User: A phenylalanine sits among the strands of this site on a bacterial conjugal transfer protein, along with leucines and several charged side chains. What makes a 93-residue minibinder suit that surface?

The target is: MNYRKDERQWLLCPICKNKTRLQIRNDTELKNFPLFCPKCKQETLINVKQFNVSVIKEPDAKTQSR

The starting binder is: PPLSDSEEEKRDLIMEMRQIVRQLIRMVDRGDGEIVLNNIEQLADGMEYYIARAMARMARRVRRAGAVRSPEKFKRILLDVYEEHRREIMAVQ

Advisor: That residue is target Phe33, and the binder meets it and its neighbours mainly through its first two helices. Every structure and outcome here is a computed prediction, with no experimental test behind it. Each variant is compared with the working design, meaning the best one so far.

User: How's binding affected by Gln42→Ser in the binder?

Advisor: Negatively, by prediction, so the starting sequence remains the working design. Binder Gln42, in helix 2, rests against target Glu29 and hydrogen bonds to its backbone. Serine may be too short to do the same, but the variant has no reliable modelled pose to confirm that.

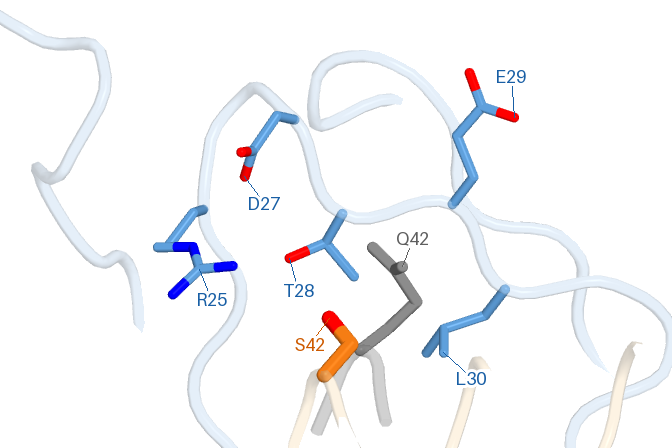
Gln42→Ser near target Thr28, Glu29 and Leu30, with the old side chain gray, the new one orange and target residues blue. Here and below, any dashes link polar atoms that lie close in one sampled model; the text counts only contacts that most of the models share.

User: Relative to the working design, would Gln19→Ile be expected to raise or lower binding?

Advisor: Raise it, most likely, and by a lot. In helix 1, binder Gln19 touches target Phe36. Isoleucine keeps that contact and adds target Glu43, although binder Gln23 loses its hydrogen bond to that glutamate. A branched hydrocarbon probably suits the aromatic ring better than a polar amide does. Ile19 is carried forward.

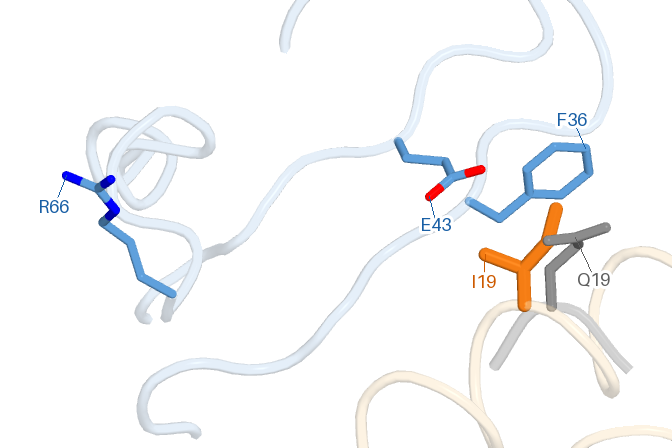
Gln19→Ile with target Phe36, Glu43 and Arg66.

User: So if I introduce Ile20→Met and Asp45→Tyr, does binding go down?

Advisor: Yes, predicted binding drops, and neither swap is kept. Binder position 20, in helix 1, touches target Phe33 either way. In helix 2, Tyr45 still lies against target Arg25, but loses the aspartate's salt bridge to it and the backbone hydrogen bond to target Arg8. The lost charge is a plausible cause, though the methionine could contribute.

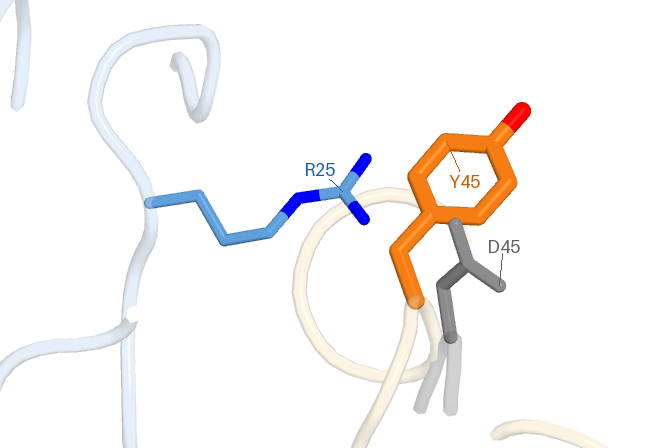
Asp45→Tyr beside target Arg25.

User: Does Met47→Phe weaken the interaction between the binder and the target?

Advisor: No, the modelled interaction is essentially unaffected. Binder Met47, in a loop, has no consistent partner at this stage, and phenylalanine only grazes target Gln23. The ring seems to add little useful surface, and Met47 stays.

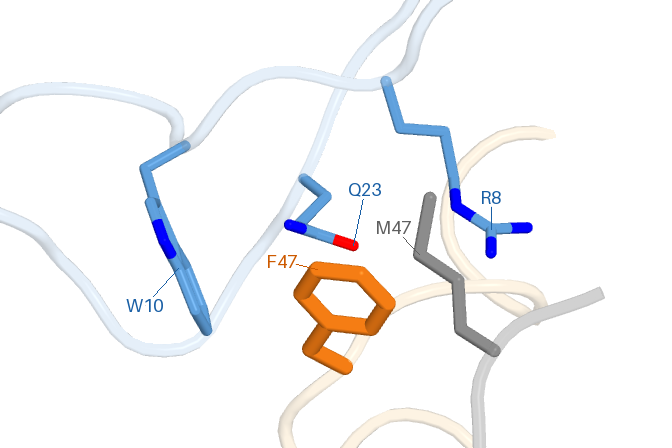
Met47→Phe, with the old binder overlaid on the new pose, near target Arg8, Trp10 and Gln23.

User: Should I prioritize Tyr49→Pro when choosing which binders to make?

Advisor: There's no particular reason to; predicted binding is about the same. Binder Tyr49, at the start of helix 3, leans on target Trp10 and Gln23, whereas proline makes no lasting contact. Those contacts appear dispensable, but the working design keeps Tyr49.

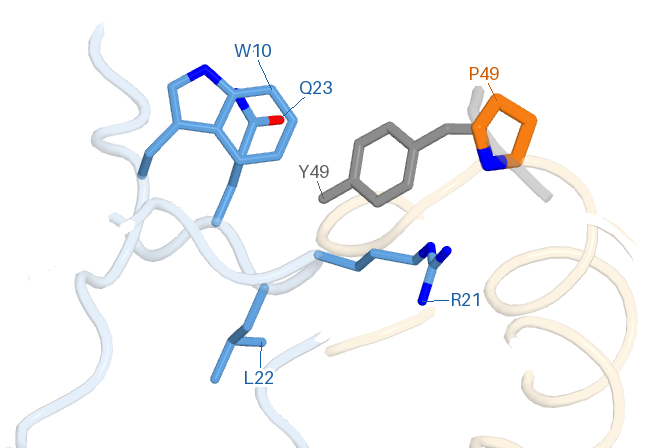
Tyr49→Pro with target Trp10, Arg21, Leu22 and Gln23.

User: Could Asp5→Leu with Gln42→Tyr give the binder a tighter hold on the target?

Advisor: Yes, a tighter hold is predicted, and both swaps join the working design. Binder position 5, in a loop, has no stable target contact before or after. Tyr42 gives up the hydrogen bond to the backbone of target Glu29 but lies across both Thr28 and Glu29.

Elsewhere, binder Ile19 gains target Pro34, binder Gln23 bonds to the backbone of target Asn32, and binder Met47 reaches target Arg21, while binder Leu43 loses target Leu22. The broad tyrosine ring is a tempting explanation, but this variant cannot separate the two swaps.

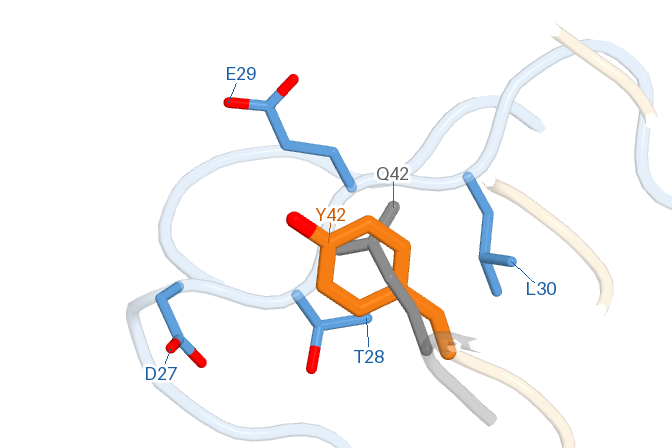
Gln42→Tyr with target Asp27, Thr28, Glu29 and Leu30.

User: How's binding affected by Gln23→Asn in the binder?

Advisor: Negatively, in the prediction, so Gln23 stays. Either amide at this helix 1 position hydrogen bonds to the backbone of target Asn32 and touches target Pro34, so the contacts don't explain the drop. Asparagine's generally poorer fit in helices might matter.

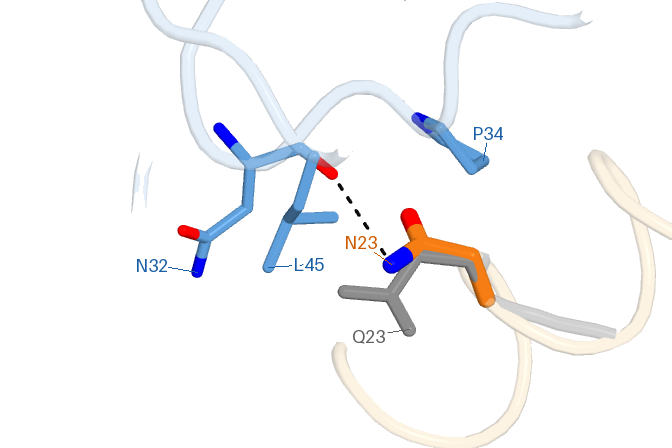
Gln23→Asn with target Asn32, Pro34 and Leu45.

User: Against the working design, would Asn39→Leu be expected to raise or lower binding?

Advisor: Lower it, most likely. Binder Asn39, in helix 2, sits against target Leu30 and hydrogen bonds to the backbone of target Lys31. Leucine's side chain cannot form that bond and only brushes Leu30. Other contacts shift both ways: binder Ile35 loses target Lys31, for example, while binder Tyr42 gains a hydrogen bond to target Thr28. The exposed target backbone probably needs a polar partner, and Asn39 is retained.

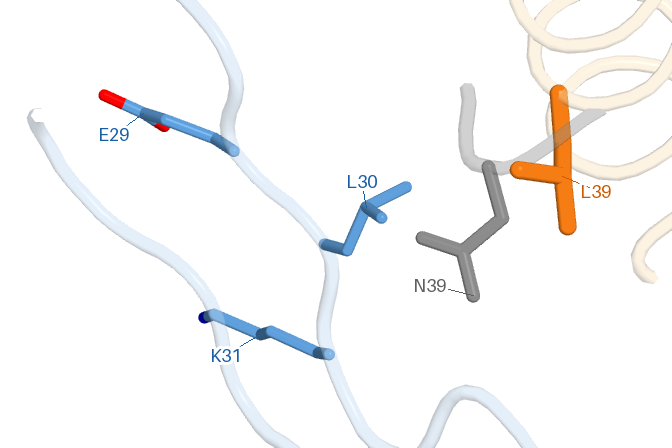
Asn39→Leu with target Glu29, Leu30 and Lys31.

User: So if I introduce Glu16→Gln and Arg26→Tyr, does binding go down?

Advisor: Yes, computed binding drops sharply, and both swaps are set aside. In helix 1, binder Glu16 forms a salt bridge with target Arg21 and touches target Phe36, while binder Arg26 has no regular partner. The variant cannot be placed on the target with confidence, so its contacts are unknown. Neutralizing the glutamate is a reasonable suspect, but that change isn't isolated.

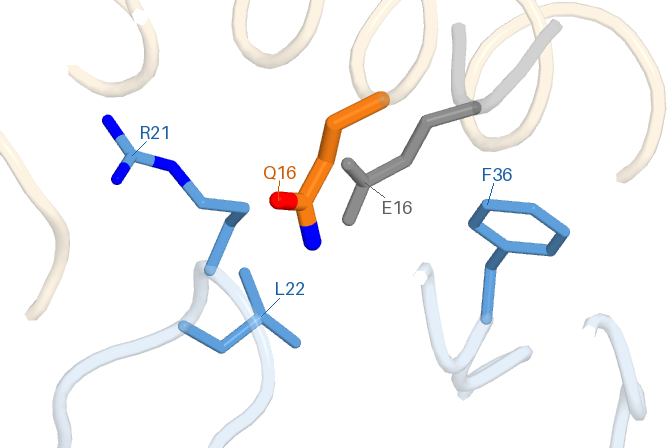
Glu16→Gln with target Arg21, Leu22 and Phe36.

User: Does Asp45→Ser weaken the interaction?

Advisor: Yes, it weakens the predicted interaction, so Asp45 stays. In the working design, this binder aspartate forms salt bridges with target Arg8 and Arg25. Serine preserves the backbone hydrogen bond to Arg8 but loses both bridges. That points to the negative charge as the useful feature, which also fits the earlier variant carrying tyrosine here.

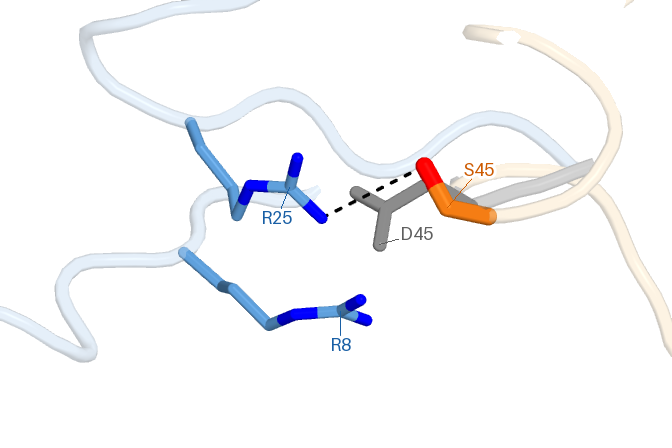
Asp45→Ser with target Arg8 and Arg25.

User: Should I prioritize Tyr42→Arg?

Advisor: No, deprioritize it; expected binding falls steeply. Binder Tyr42 covers target Thr28 and Glu29, whereas arginine only skims Asp27 and Glu29. Helix 1 also loses contacts, including the salt bridge from binder Glu8 to target Lys41. Although this target loop is acidic, a flexible positive side chain apparently cannot replace the ring's packing. Tyr42 remains.

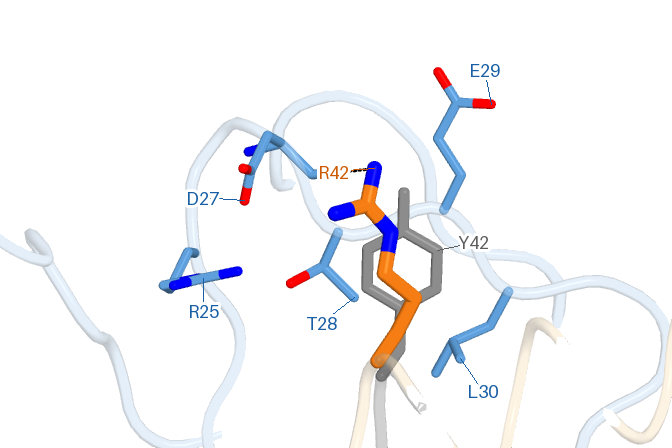
Tyr42→Arg with target Asp27, Thr28 and Glu29.

User: Could Gly46→Leu give the binder a tighter hold?

Advisor: No, the modelled hold is looser, and Gly46 is kept. This binder glycine ends helix 2 and makes a backbone-to-backbone hydrogen bond with target Gln23. Leucine retains it and adds packing against target Gln23, Arg25 and Thr28, so the contacts alone don't account for the result. Glycine may allow a backbone shape or close approach that leucine strains.

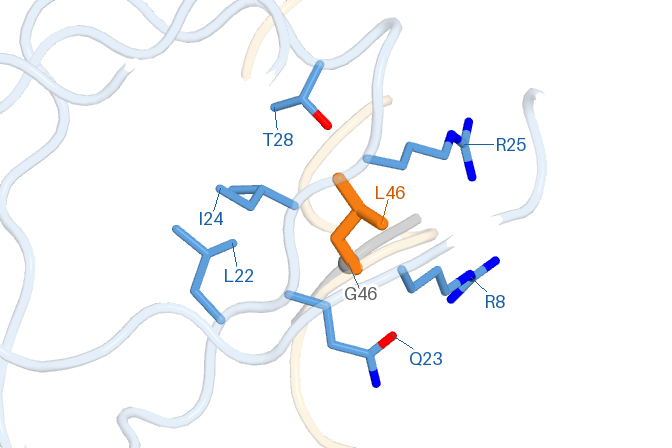
Gly46→Leu with target Gln23, Arg25 and Thr28.

User: How's binding affected by Leu43→Ile together with Met47→Ile?

Advisor: Very negatively, by prediction, so neither is adopted. In helix 2, binder Ile43 keeps leucine's contacts with target Leu30 and Phe33 and adds Leu22. In the loop, binder Ile47 touches target Arg21 and Leu22, as methionine now does.

The losses are in helix 1: binder Asp12 leaves target Phe36, binder Ile19 leaves target Pro34, and binder Gln23 loses its bond to target Asn32. Branching next to the backbone may shift how the binder sits, though either swap could be responsible.

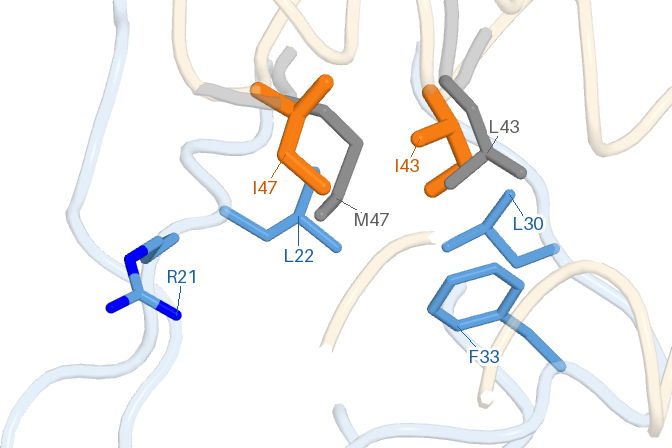
Leu43→Ile and Met47→Ile with target Arg21, Leu22, Leu30 and Phe33.

User: Relative to the working design, would Tyr42→Asn be expected to raise or lower binding?

Advisor: Lower it, most likely, and by a wide margin, so Tyr42 stays. Asparagine hydrogen bonds to the backbone of target Glu29 but gives up the packing on Thr28 and Glu29. Binder Asp12 gains a salt bridge to target Arg21, yet binder Ile19, Gln23 and Met47 lose the contacts that arrived with Leu5 and Tyr42. Taken with serine, glutamine and arginine, this suggests that a broad ring serves the position better than a polar group alone.

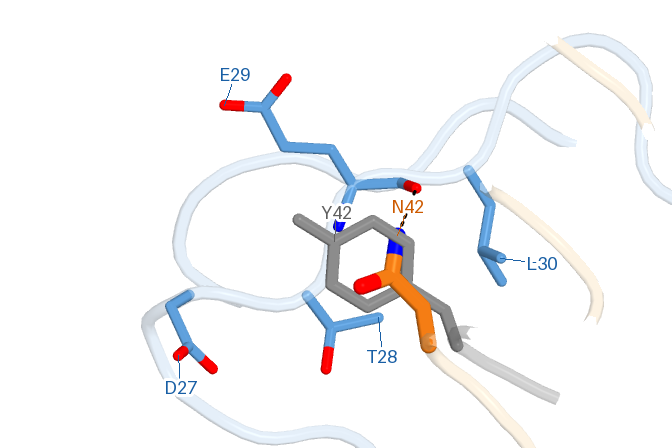
Tyr42→Asn with target Asp27, Thr28, Glu29 and Leu30.

User: So if I introduce Leu24→Phe, does binding go down?

Advisor: No, predicted binding goes up, and Phe24 is carried forward. Binder Leu24, in helix 1, has no persistent target contact in the working design. Phenylalanine reaches target Phe33, and binder Leu43 regains target Leu22. The larger ring probably fills space at this hydrophobic patch that leucine leaves open.

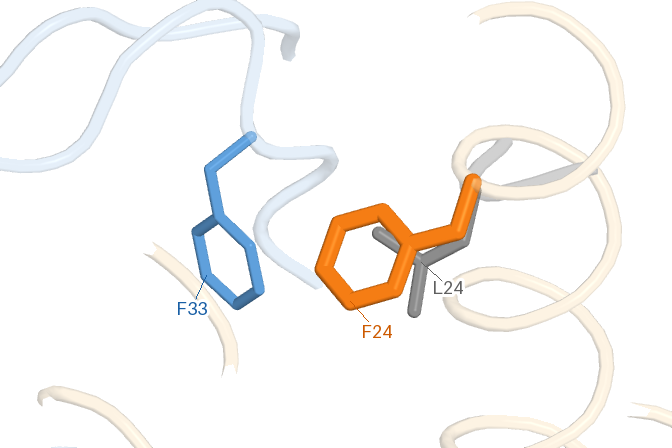
Leu24→Phe beside target Phe33.

User: Does Glu48→Gln weaken the interaction?

Advisor: No, the computed interaction is essentially unaffected, and Glu48 stays. Either residue in this binder loop rests on target Arg21 and shares a backbone-to-backbone hydrogen bond with it. Neither contact requires a charge, which may be why the swap is tolerated.

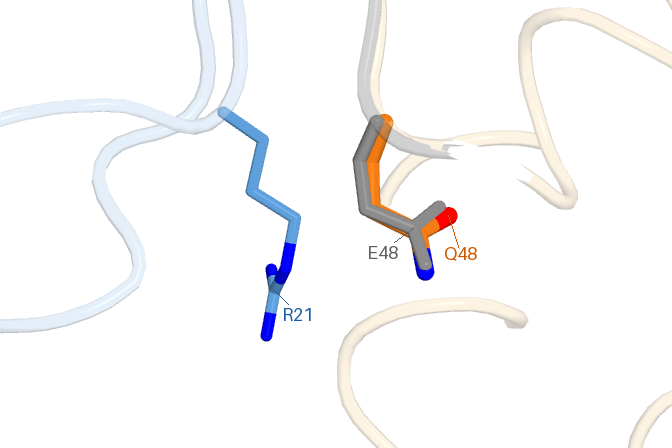
Glu48→Gln beside target Arg21.

User: Which design comes out best overall?

Advisor: The one combining Asp5→Leu, Gln19→Ile, Leu24→Phe and Gln42→Tyr. It is predicted to bind far better than the start, and its interface is modelled with confidence. In that complex, binder Tyr42 also hydrogen bonds to the backbone of target Asp27.

Its sequence is: PPLSLSEEEKRDLIMEMRIIVRQFIRMVDRGDGEIVLNNIEYLADGMEYYIARAMARMARRVRRAGAVRSPEKFKRILLDVYEEHRREIMAVQ

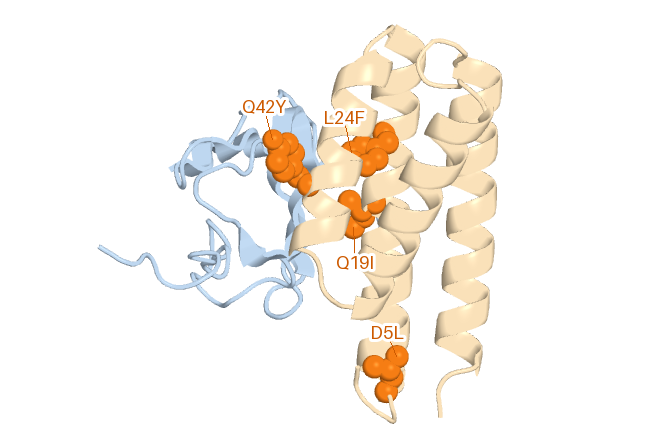
The whole final complex, with the target pale blue, the binder pale orange and side chains that differ from the start as orange spheres.

User: What does this target want from a binder?

Advisor: The predictions favor hydrophobic packing on the target's strands: binder Ile19 against Pro34 and Phe36, binder Phe24 against Phe33, and binder Leu43 against Leu22, Leu30 and Phe33. They also favor tyrosine at binder position 42, lying over the target loop at Thr28 and Glu29.

Around that packing, they favor the amides of binder Gln23 and Asn39 for bonding to target backbone, a negative charge at binder position 45 for target Arg8 and Arg25, and probably another at position 16 for target Arg21. Glycine is preferred to leucine at binder position 46, while positions 48 and 49 tolerate the swaps tried.

The changes to avoid in the binder, by these predictions, are putting a small polar or positive residue at 42, shortening Gln23, making 39 hydrophobic, removing the charge at 45, pairing Gln16 with Tyr26, and placing isoleucine at both 43 and 47.